# Mutating a minibinder against a bacterial MogA/MoaB protein

The surface covered by this binder ran along an exposed strand of the target, across neighbouring loops and onto nearby helices, mixing hydrophobic side chains with acidic ones. The target was a bacterial molybdenum cofactor biosynthesis protein of the MogA/MoaB family. The binder, 63 residues long, met it with an N-terminal loop and two helices. Every structure and every effect on binding described here was computed, not measured.

Target sequence: MNEPITFAIITCSDTRSMKEDTAGAALEQLIADNGWICLDHVVVRDERPLIGDAIVRACDELNADIVLTCGGSGLSLRDVTPDATQDVCDRNVPGIAEAMRAHSLAITPYAMLSRALCMQRGRHIVINLPGSEKAARENWDGVVAALPHAVKMMGGGGH

Starting binder: QVVRRPVNLSPKQRRLVRQRLRRLERRYARLDAAPDANSRAGRRAKRRTRRLIAVARSLLRRN

Co-folded model of the target and the binder:
């Protein structure tokens, strides 16, 4: 019997309050629409150690299957989310990041400027999404179909 | 530092979280009744399960 996939959302922004986090709110709704559970949603500043700590908590304490970050994946020197992700994750999952970029490139050439990653921490998947609502939805659309199989594979099934 | 608001749960999601909570509570009971319940591994498994129970209860309280 399949349990619903569990998520945690980490919005990375120096400026946005939870009220202004339309990308995070959209992701909560998308999770609900798929019959999945969002365990937690926080907003943290664009500080590499804070983002890393939030990812570790979501994986190790909350035991979320999938951690979604929104924001901090661009070219600004304050955009450190992929770097924080690498600090605390074990293995790159390049195909998910490639699929997100390929999907987004069909919409805008500026998708090539994304530094977003997908990585594993143990049996948890961490996916960097953009900070705008429109871009977060578009990137989600590029990978959502693969998520049930990915979670199953991490548990030792699926192949 | 900046833990904001609890997740809003739809009625369907509340039911799913309640189902998850009941499964976790049963898992805890099984771990506690196991022959190795008081080993290092058994105690660790119980602590982890208790933490997950607390997360699920917190979600239901906030919604």
């Amino acid at each position: 019997m399949n349990e619903p996939i569990t998520f945690a959302i980490i919005t990375c922004s120096d400026t946005r309050s939870m009220k202004e986090d339309t990308a995070g709110a959209a992701l909560e709704q998308l999770i609900a629409d798929n019959g999945w559970i969002c365990l937690d949603h926080v907003v943290v500043r664009d500080e590499r150690p804070l983002i890393g700590d939030a990812i570790v908590r979501a994986c190790d304490e909350l035991n979320a299957d999938i951690v979604l970050t929104c924001g901090g994946s661009g070219l600004s020197l304050r955009d450190v989310t992929p770097d924080a992700t690498q600090d605390v994750c074990d293995r790159n999952v390049p195909g998910i990041a490639e699929a997100m970029r390929a999907h987004s490139l069909a919409i805008t050439p500026y998708a090539m400027l994304s530094r977003a990653l997908c990585m594993q921490r143990g049996r948890h998947i961490v996916i960097n999404l953009p900070g705008s609502e429109k871009a977060a939805r578009e990137n989600w659309d590029g990978v959502v179909a693969a998520l049930p199989h990915a979670v199953k594979m991490m548990g030792g099934g699926g192949h | 530092q900046v833990v904001r608001r609890p997740v809003n749960l739809s009625p369907k999601q509340r039911r799913l979280v309640r189902q998850r909570l009941r499964r976790l509570e049963r898992r805890y009971a099984r771990l506690d009744a196991a022959p190795d319940a008081n080993s290092r591994a058994g105690r660790r498994a119980k602590r982890r399960t208790r933490r997950l129970i607390a997360v699920a209860r917190s979600l239901l309280r906030r919604n």

Each step mutated the running best and was compared with it.

## Step 1: L16I

We began in the binder's first helix, where L16 rested against target P4 and I37. With isoleucine there, predicted affinity decreased, and the mutation was dropped. The complex could not be modelled with confidence. The two residues are isomers, so shape may have mattered: isoleucine branches closer to the backbone and suits a helix less well.

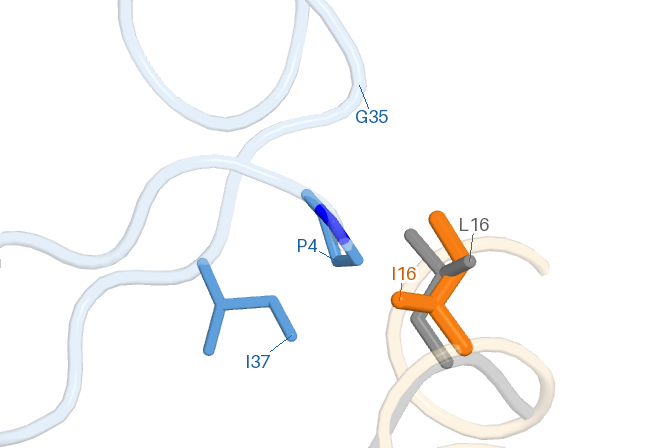
L16I near target P4, G35 and I37, with the old side chain gray, the new one orange and target residues blue. These views use one predicted model apiece and draw its polar contacts as dashes; only those that persist from model to model count as bonds in the text.

## Step 2: V7Y

In the binder's loop, V7 lay against target C38 and D40. Tyrosine brought a decrease in predicted affinity, so valine stayed. No reliable placement emerged, and one possibility is that the ring was too large for the site.

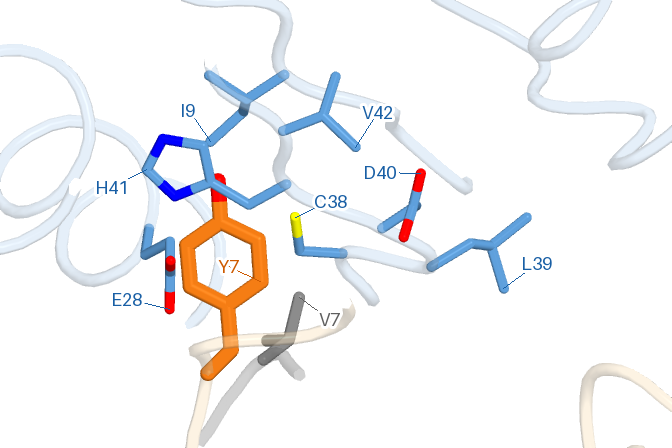
V7Y laid onto the earlier design's pose, near target E28, C38 and D40.

## Step 3: Q13F

Binder Q13, in the first helix, touched target A32 and hydrogen-bonded to the backbone of W36. Predicted affinity decreased sharply with phenylalanine, which was discarded. The binding geometry became uncertain. A rigid ring cannot make that hydrogen bond and may also have crowded the target.

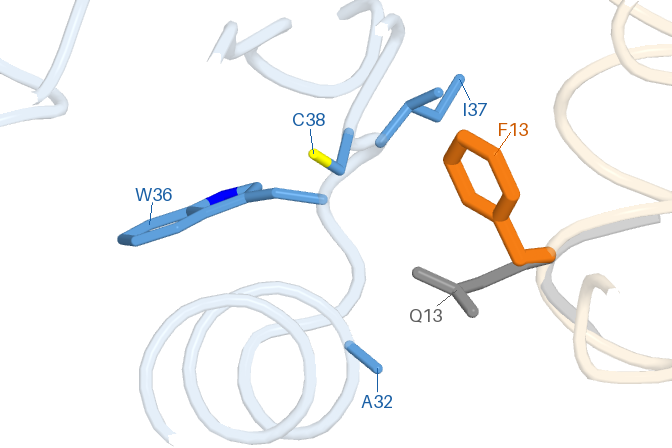
Q13F laid onto the earlier design's pose, near target A32, W36 and I37.

## Step 4: V7Q

Glutamine was next to replace binder V7, the neighbour of target C38 and D40. The result was a large decrease in predicted affinity, and valine was kept. Again there was no trustworthy pose. Both replacements were longer and more polar than valine, suggesting a preference for something compact and hydrophobic.

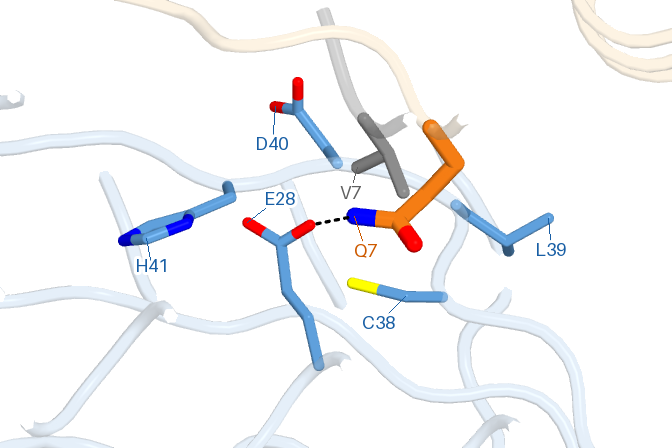
V7Q near target E28, C38 and D40.

## Step 5: R5I

R5, in the binder's loop, leaned on target M18. Changing it to isoleucine increased predicted affinity, and this became the running best.

I5 kept M18, added contacts with target H41 and V43, and formed a backbone-to-backbone hydrogen bond with H41. Meanwhile binder V55 shifted from target L62 to L39. Isoleucine favors an extended backbone, so it plausibly helped the loop pair with the target's strand while covering a hydrophobic patch.

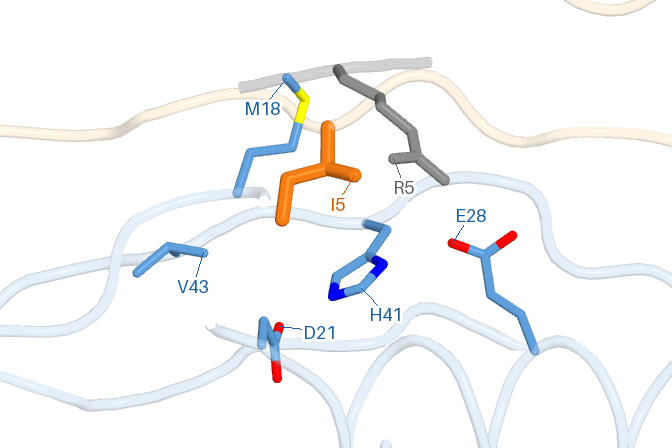
R5I near target M18, H41 and V43.

## Step 6: Q13S+R48T

Binder Q13 contacted target A32 and the W36 backbone, while R48, in the second helix, hydrogen-bonded to target N63. Replacing both left predicted affinity about the same, and neither mutation was kept.

S13 only grazed A32 and W36, and T48 had no lasting partner. Binder R20 traded its salt bridge with target E3 for contact with I37. The original hydrogen bonds seemed dispensable, unless opposing effects cancelled.

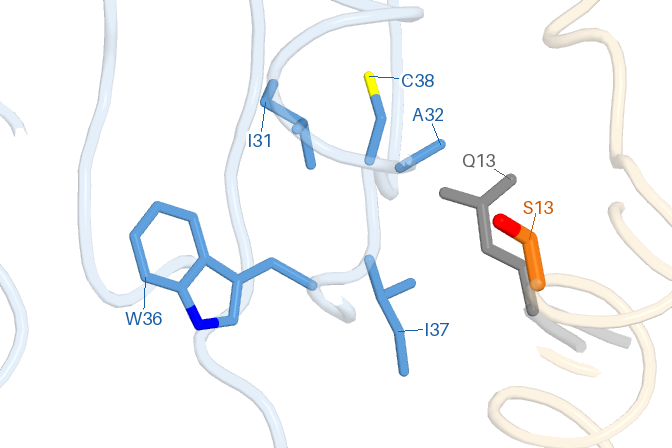
Q13S near target A32 and W36.

## Step 7: L52V+L59V

Along the binder's second helix, L52 touched target N63 and L59 touched target L39. With valine at both, predicted affinity decreased steeply, and the pair was rejected.

Each valine kept its partner. Binder R51 lost target E61, but V7, R20 and V55 gained target E28, T6 and L62, respectively. These contacts hardly explain the drop, though valine's poor fit to helices might.

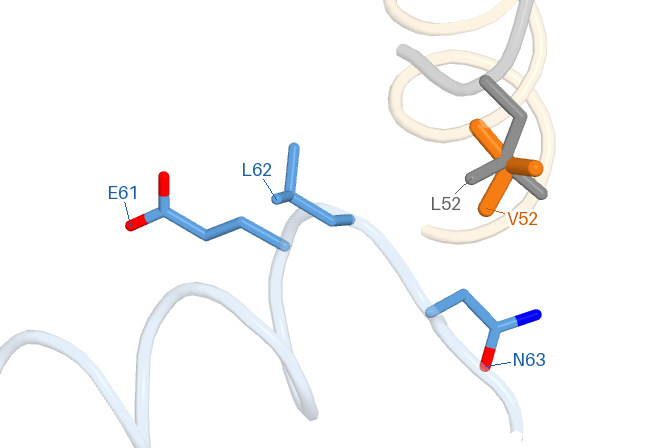
L52V near target E61, L62 and N63.

## Step 8: V3E

Binder V3 shared a backbone hydrogen bond with target V43. Glutamate decreased predicted affinity and was not retained. The backbone bond survived, but binder L16 lost target G35 and binder R51 lost target E61. Perhaps a charged side chain suited this hydrophobic stretch less well than valine.

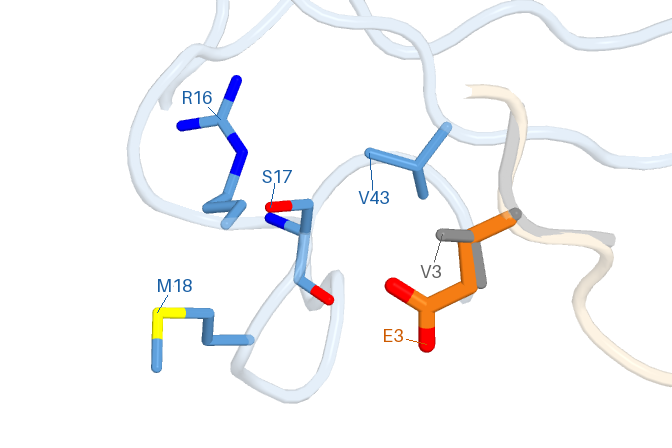
V3E near target M18 and V43.

## Step 9: V2Y+L52E

Binder V2 sat against target V42 and V44, and binder L52 against target N63. Together, tyrosine and glutamate produced a large increase in predicted affinity, and both entered the running best.

Y2 lay against V42 and target R57, hydrogen-bonding to the arginine, while E52 added a hydrogen bond to its N63 contact. This outweighed the loss of binder R20's salt bridge with target E3 and binder R51's contact with E61. Each new residue offered a polar group to a polar partner, but neither could be credited alone.

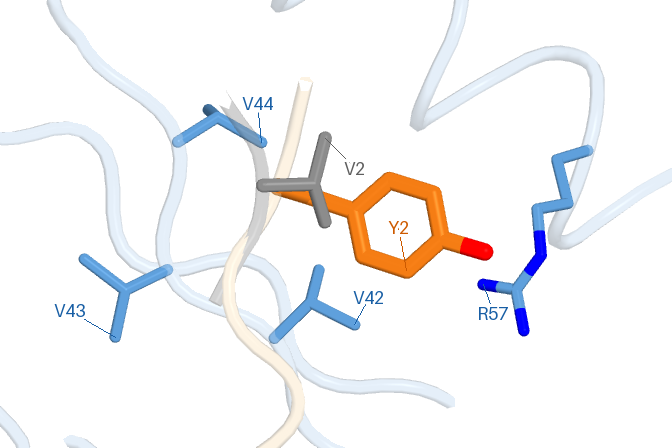
V2Y near target V42, V44 and R57.

## Step 10: Q1R+R51L

Binder Q1 brushed target V44 and L50, and binder R51 now only skimmed target D60 and E61. Predicted affinity was essentially unchanged by the pair, so the running best stood. R1 added a faint contact with target D53, and L51 stayed loosely near E61. Both positions appeared peripheral.

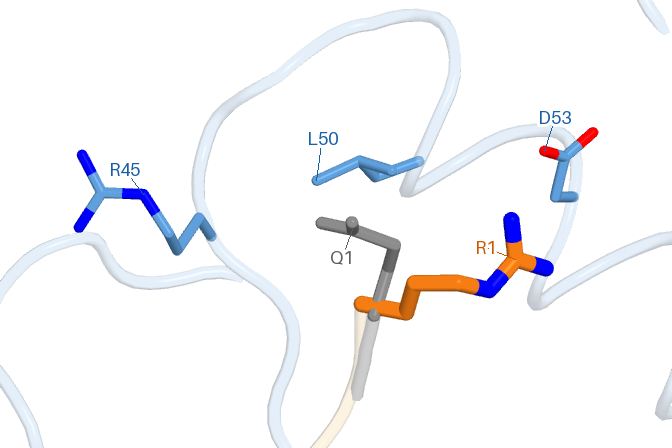
Q1R near target L50 and D53.

## Step 11: Q13W

Here tryptophan replaced binder Q13, with its contact to target A32 and hydrogen bond to the W36 backbone. A large decrease in predicted affinity followed, and the mutation was set aside.

W13 made only glancing contact with target I37 and C38. Binder Y2 gained target V44 and binder N8 a backbone hydrogen bond with target E28, without compensating. Since serine had been tolerated and phenylalanine had not, bulk looked the likelier problem than the lost bond.

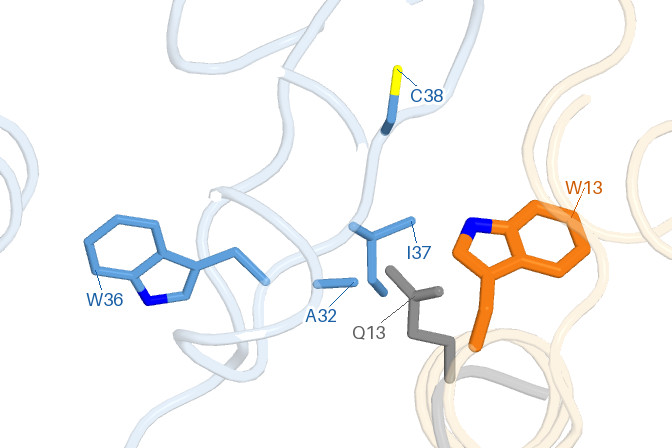
Q13W near target A32, W36, I37 and C38.

## Step 12: V3T+V17Y

Binder V3 was bonded through its backbone to target V43, and V17, in the first helix, rested on target I37. This pair decreased predicted affinity greatly and went no further.

T3 preserved the backbone bond. Y17 kept I37 and hydrogen-bonded to the target's C38 backbone, but binder L16 lost I37. The ring may have displaced its neighbour, although the more polar residue at position 3 could share the blame.

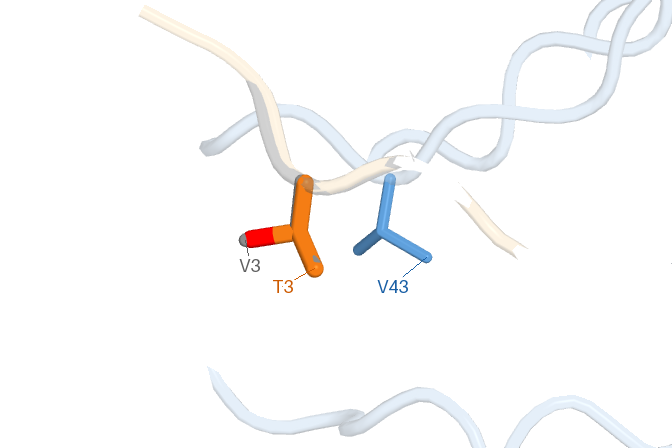
V3T beside target V43.

## Step 13: N8K+Q13T

Binder N8 lay at the fringe of target E28, and Q13 still engaged target A32 and W36. Predicted affinity increased with lysine and threonine, and both were carried forward.

K8 remained only lightly in touch with E28, as did T13 with A32 and W36, so the contacts did not explain the gain. Lysine may have been attracted to the acidic surface, or the smaller threonine may have fitted more easily.

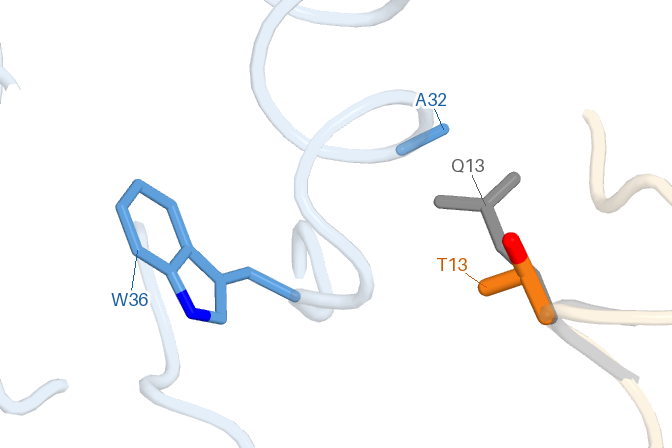
Q13T near target A32 and W36.

## Step 14: R22A

R22, in the binder's first helix, had no persistent contact with the target. Alanine made no real difference to predicted affinity and was not adopted. It found no partner either, as expected for a position outside the interface.

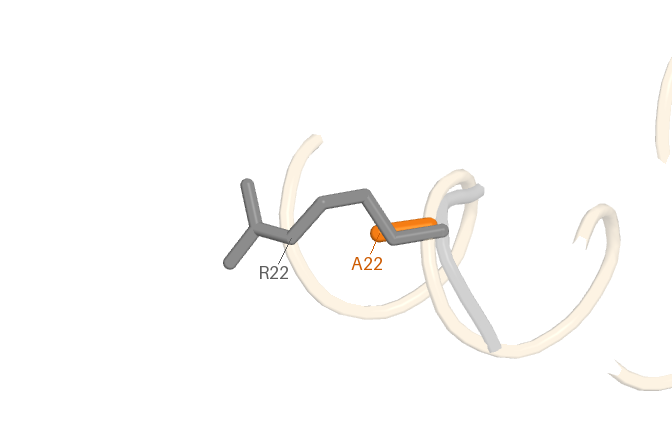
R22A, with no target residue close enough to be drawn.

## Step 15: Y2W+V17Y

Binder Y2 lay against target V42 and hydrogen-bonded to R57, while binder V17 touched target I37. Predicted affinity decreased heavily, and the running best was retained.

The model gave no dependable arrangement of the chains. Tryptophan lacks tyrosine's hydroxyl, and V17Y had now appeared in two damaging pairs. That made it a suspect, though it had not been tested alone.

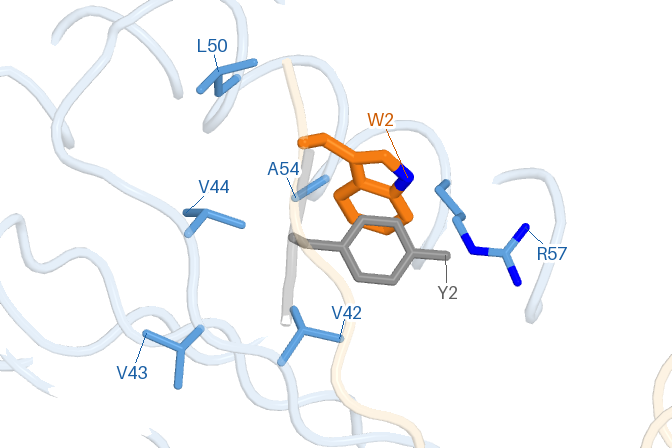
Y2W near target V42, V44 and R57.

## Step 16: S58R

Binder S58, in the second helix, had no regular partner on the target. With arginine, predicted affinity held about level, so serine remained. R58 formed a salt bridge with target D40, while binder Y2 lost its hydrogen bond to target R57. The changes may have offset each other, or an exposed salt bridge may have been worth little.

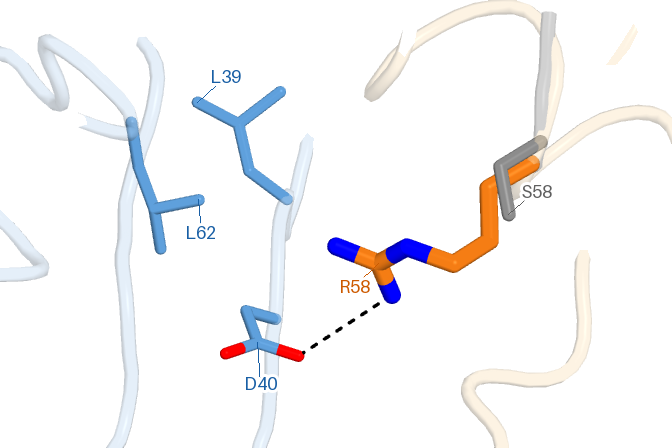
S58R near target L39, D40 and L62.

## Step 17: Y2V+V3I

Binder Y2 engaged target V42 and R57, and binder V3 touched target M18 while pairing with the V43 backbone. The pair left predicted affinity roughly where it was and was not taken up.

V2 returned to target V42 and V44, I3 kept the backbone bond, and binder R4 gained V42. Tyrosine was apparently not essential in this setting, a reason for caution about crediting it with the gain in step 9.

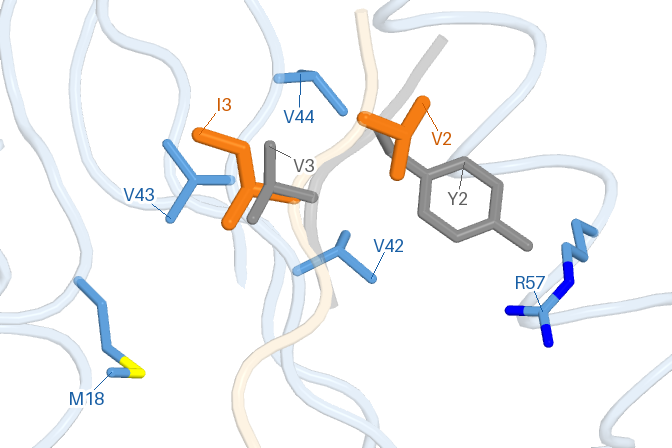
Y2V+V3I near target M18, V42, V43, V44 and R57.

## Step 18: E52I+L59F

Binder E52 hydrogen-bonded to target N63, and binder L59 rested on target L39. Predicted affinity decreased with these replacements, and both were dropped.

The binder took a different pose, with I52 against target I37 and F59 against target A32. Losing the hydrogen bond, adding a ring, or both may have unseated the second helix.

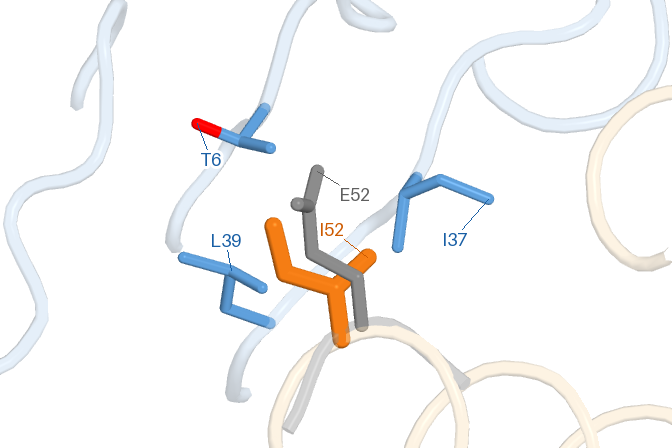
E52I near target T6, I37 and L39, with the old binder laid onto the new pose.

## Step 19: Q1G

Binder Q1 made only slight contact with target V44 and L50. Removing its side chain had no appreciable effect on predicted affinity, and the running best stayed. Glycine skimmed the same residues, suggesting that this side chain contributed little.

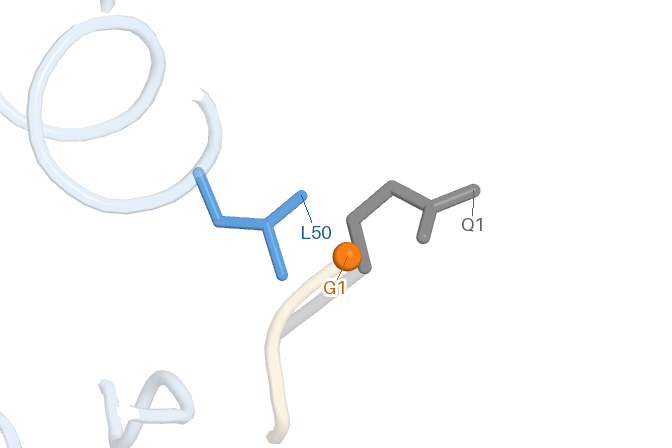
Q1G near target L50.

## The resulting design

The overall best came from step 13 and carried V2Y+R5I+N8K+Q13T+L52E. Its predicted affinity was far higher than the starting binder's, and its interface was modelled with confidence.

Final binder: QYVRIPVKLSPKTRRLVRQRLRRLERRYARLDAAPDANSRAGRRAKRRTRREIAVARSLLRRN

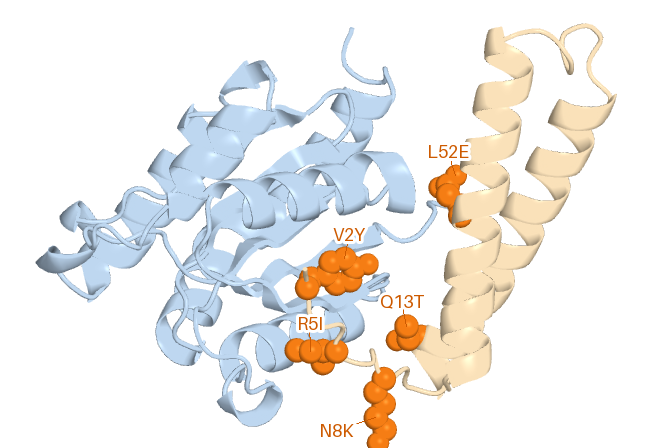
The whole final complex, with the target pale blue, the binder pale orange and side chains that differ from the start as orange spheres.

## What this target wanted from a binder

The predictions favored an extended loop paired with the target's strand, binder V3 bonding to the V43 backbone and I5 to that of H41. Branched hydrophobic side chains suited both positions, and R5I was the only gain traced to a single mutation. Binder position 7 preferred compact valine against target C38 and D40. Position 2 accepted tyrosine against target V42 and R57, or valine alongside I3, and binder R4 formed a salt bridge with target D40.

On the first helix, the favored designs kept L16 and V17 against target I37, with R20 beside them and R23 paired with target E3. Small polar residues were accepted at position 13, and threonine there gained together with K8. On the second helix, V55 and L59 covered target L39, and E52 hydrogen-bonded to target N63. Binder positions 1, 22, 48, 51 and 58 appeared tolerant of the changes tried.

The predictions argued against aromatic rings at binder position 13, tyrosine or glutamine at 7, glutamate at 3 and isoleucine at 16. Less certainly, because they came in pairs, they also disfavored tyrosine at 17 and giving up leucine at 59.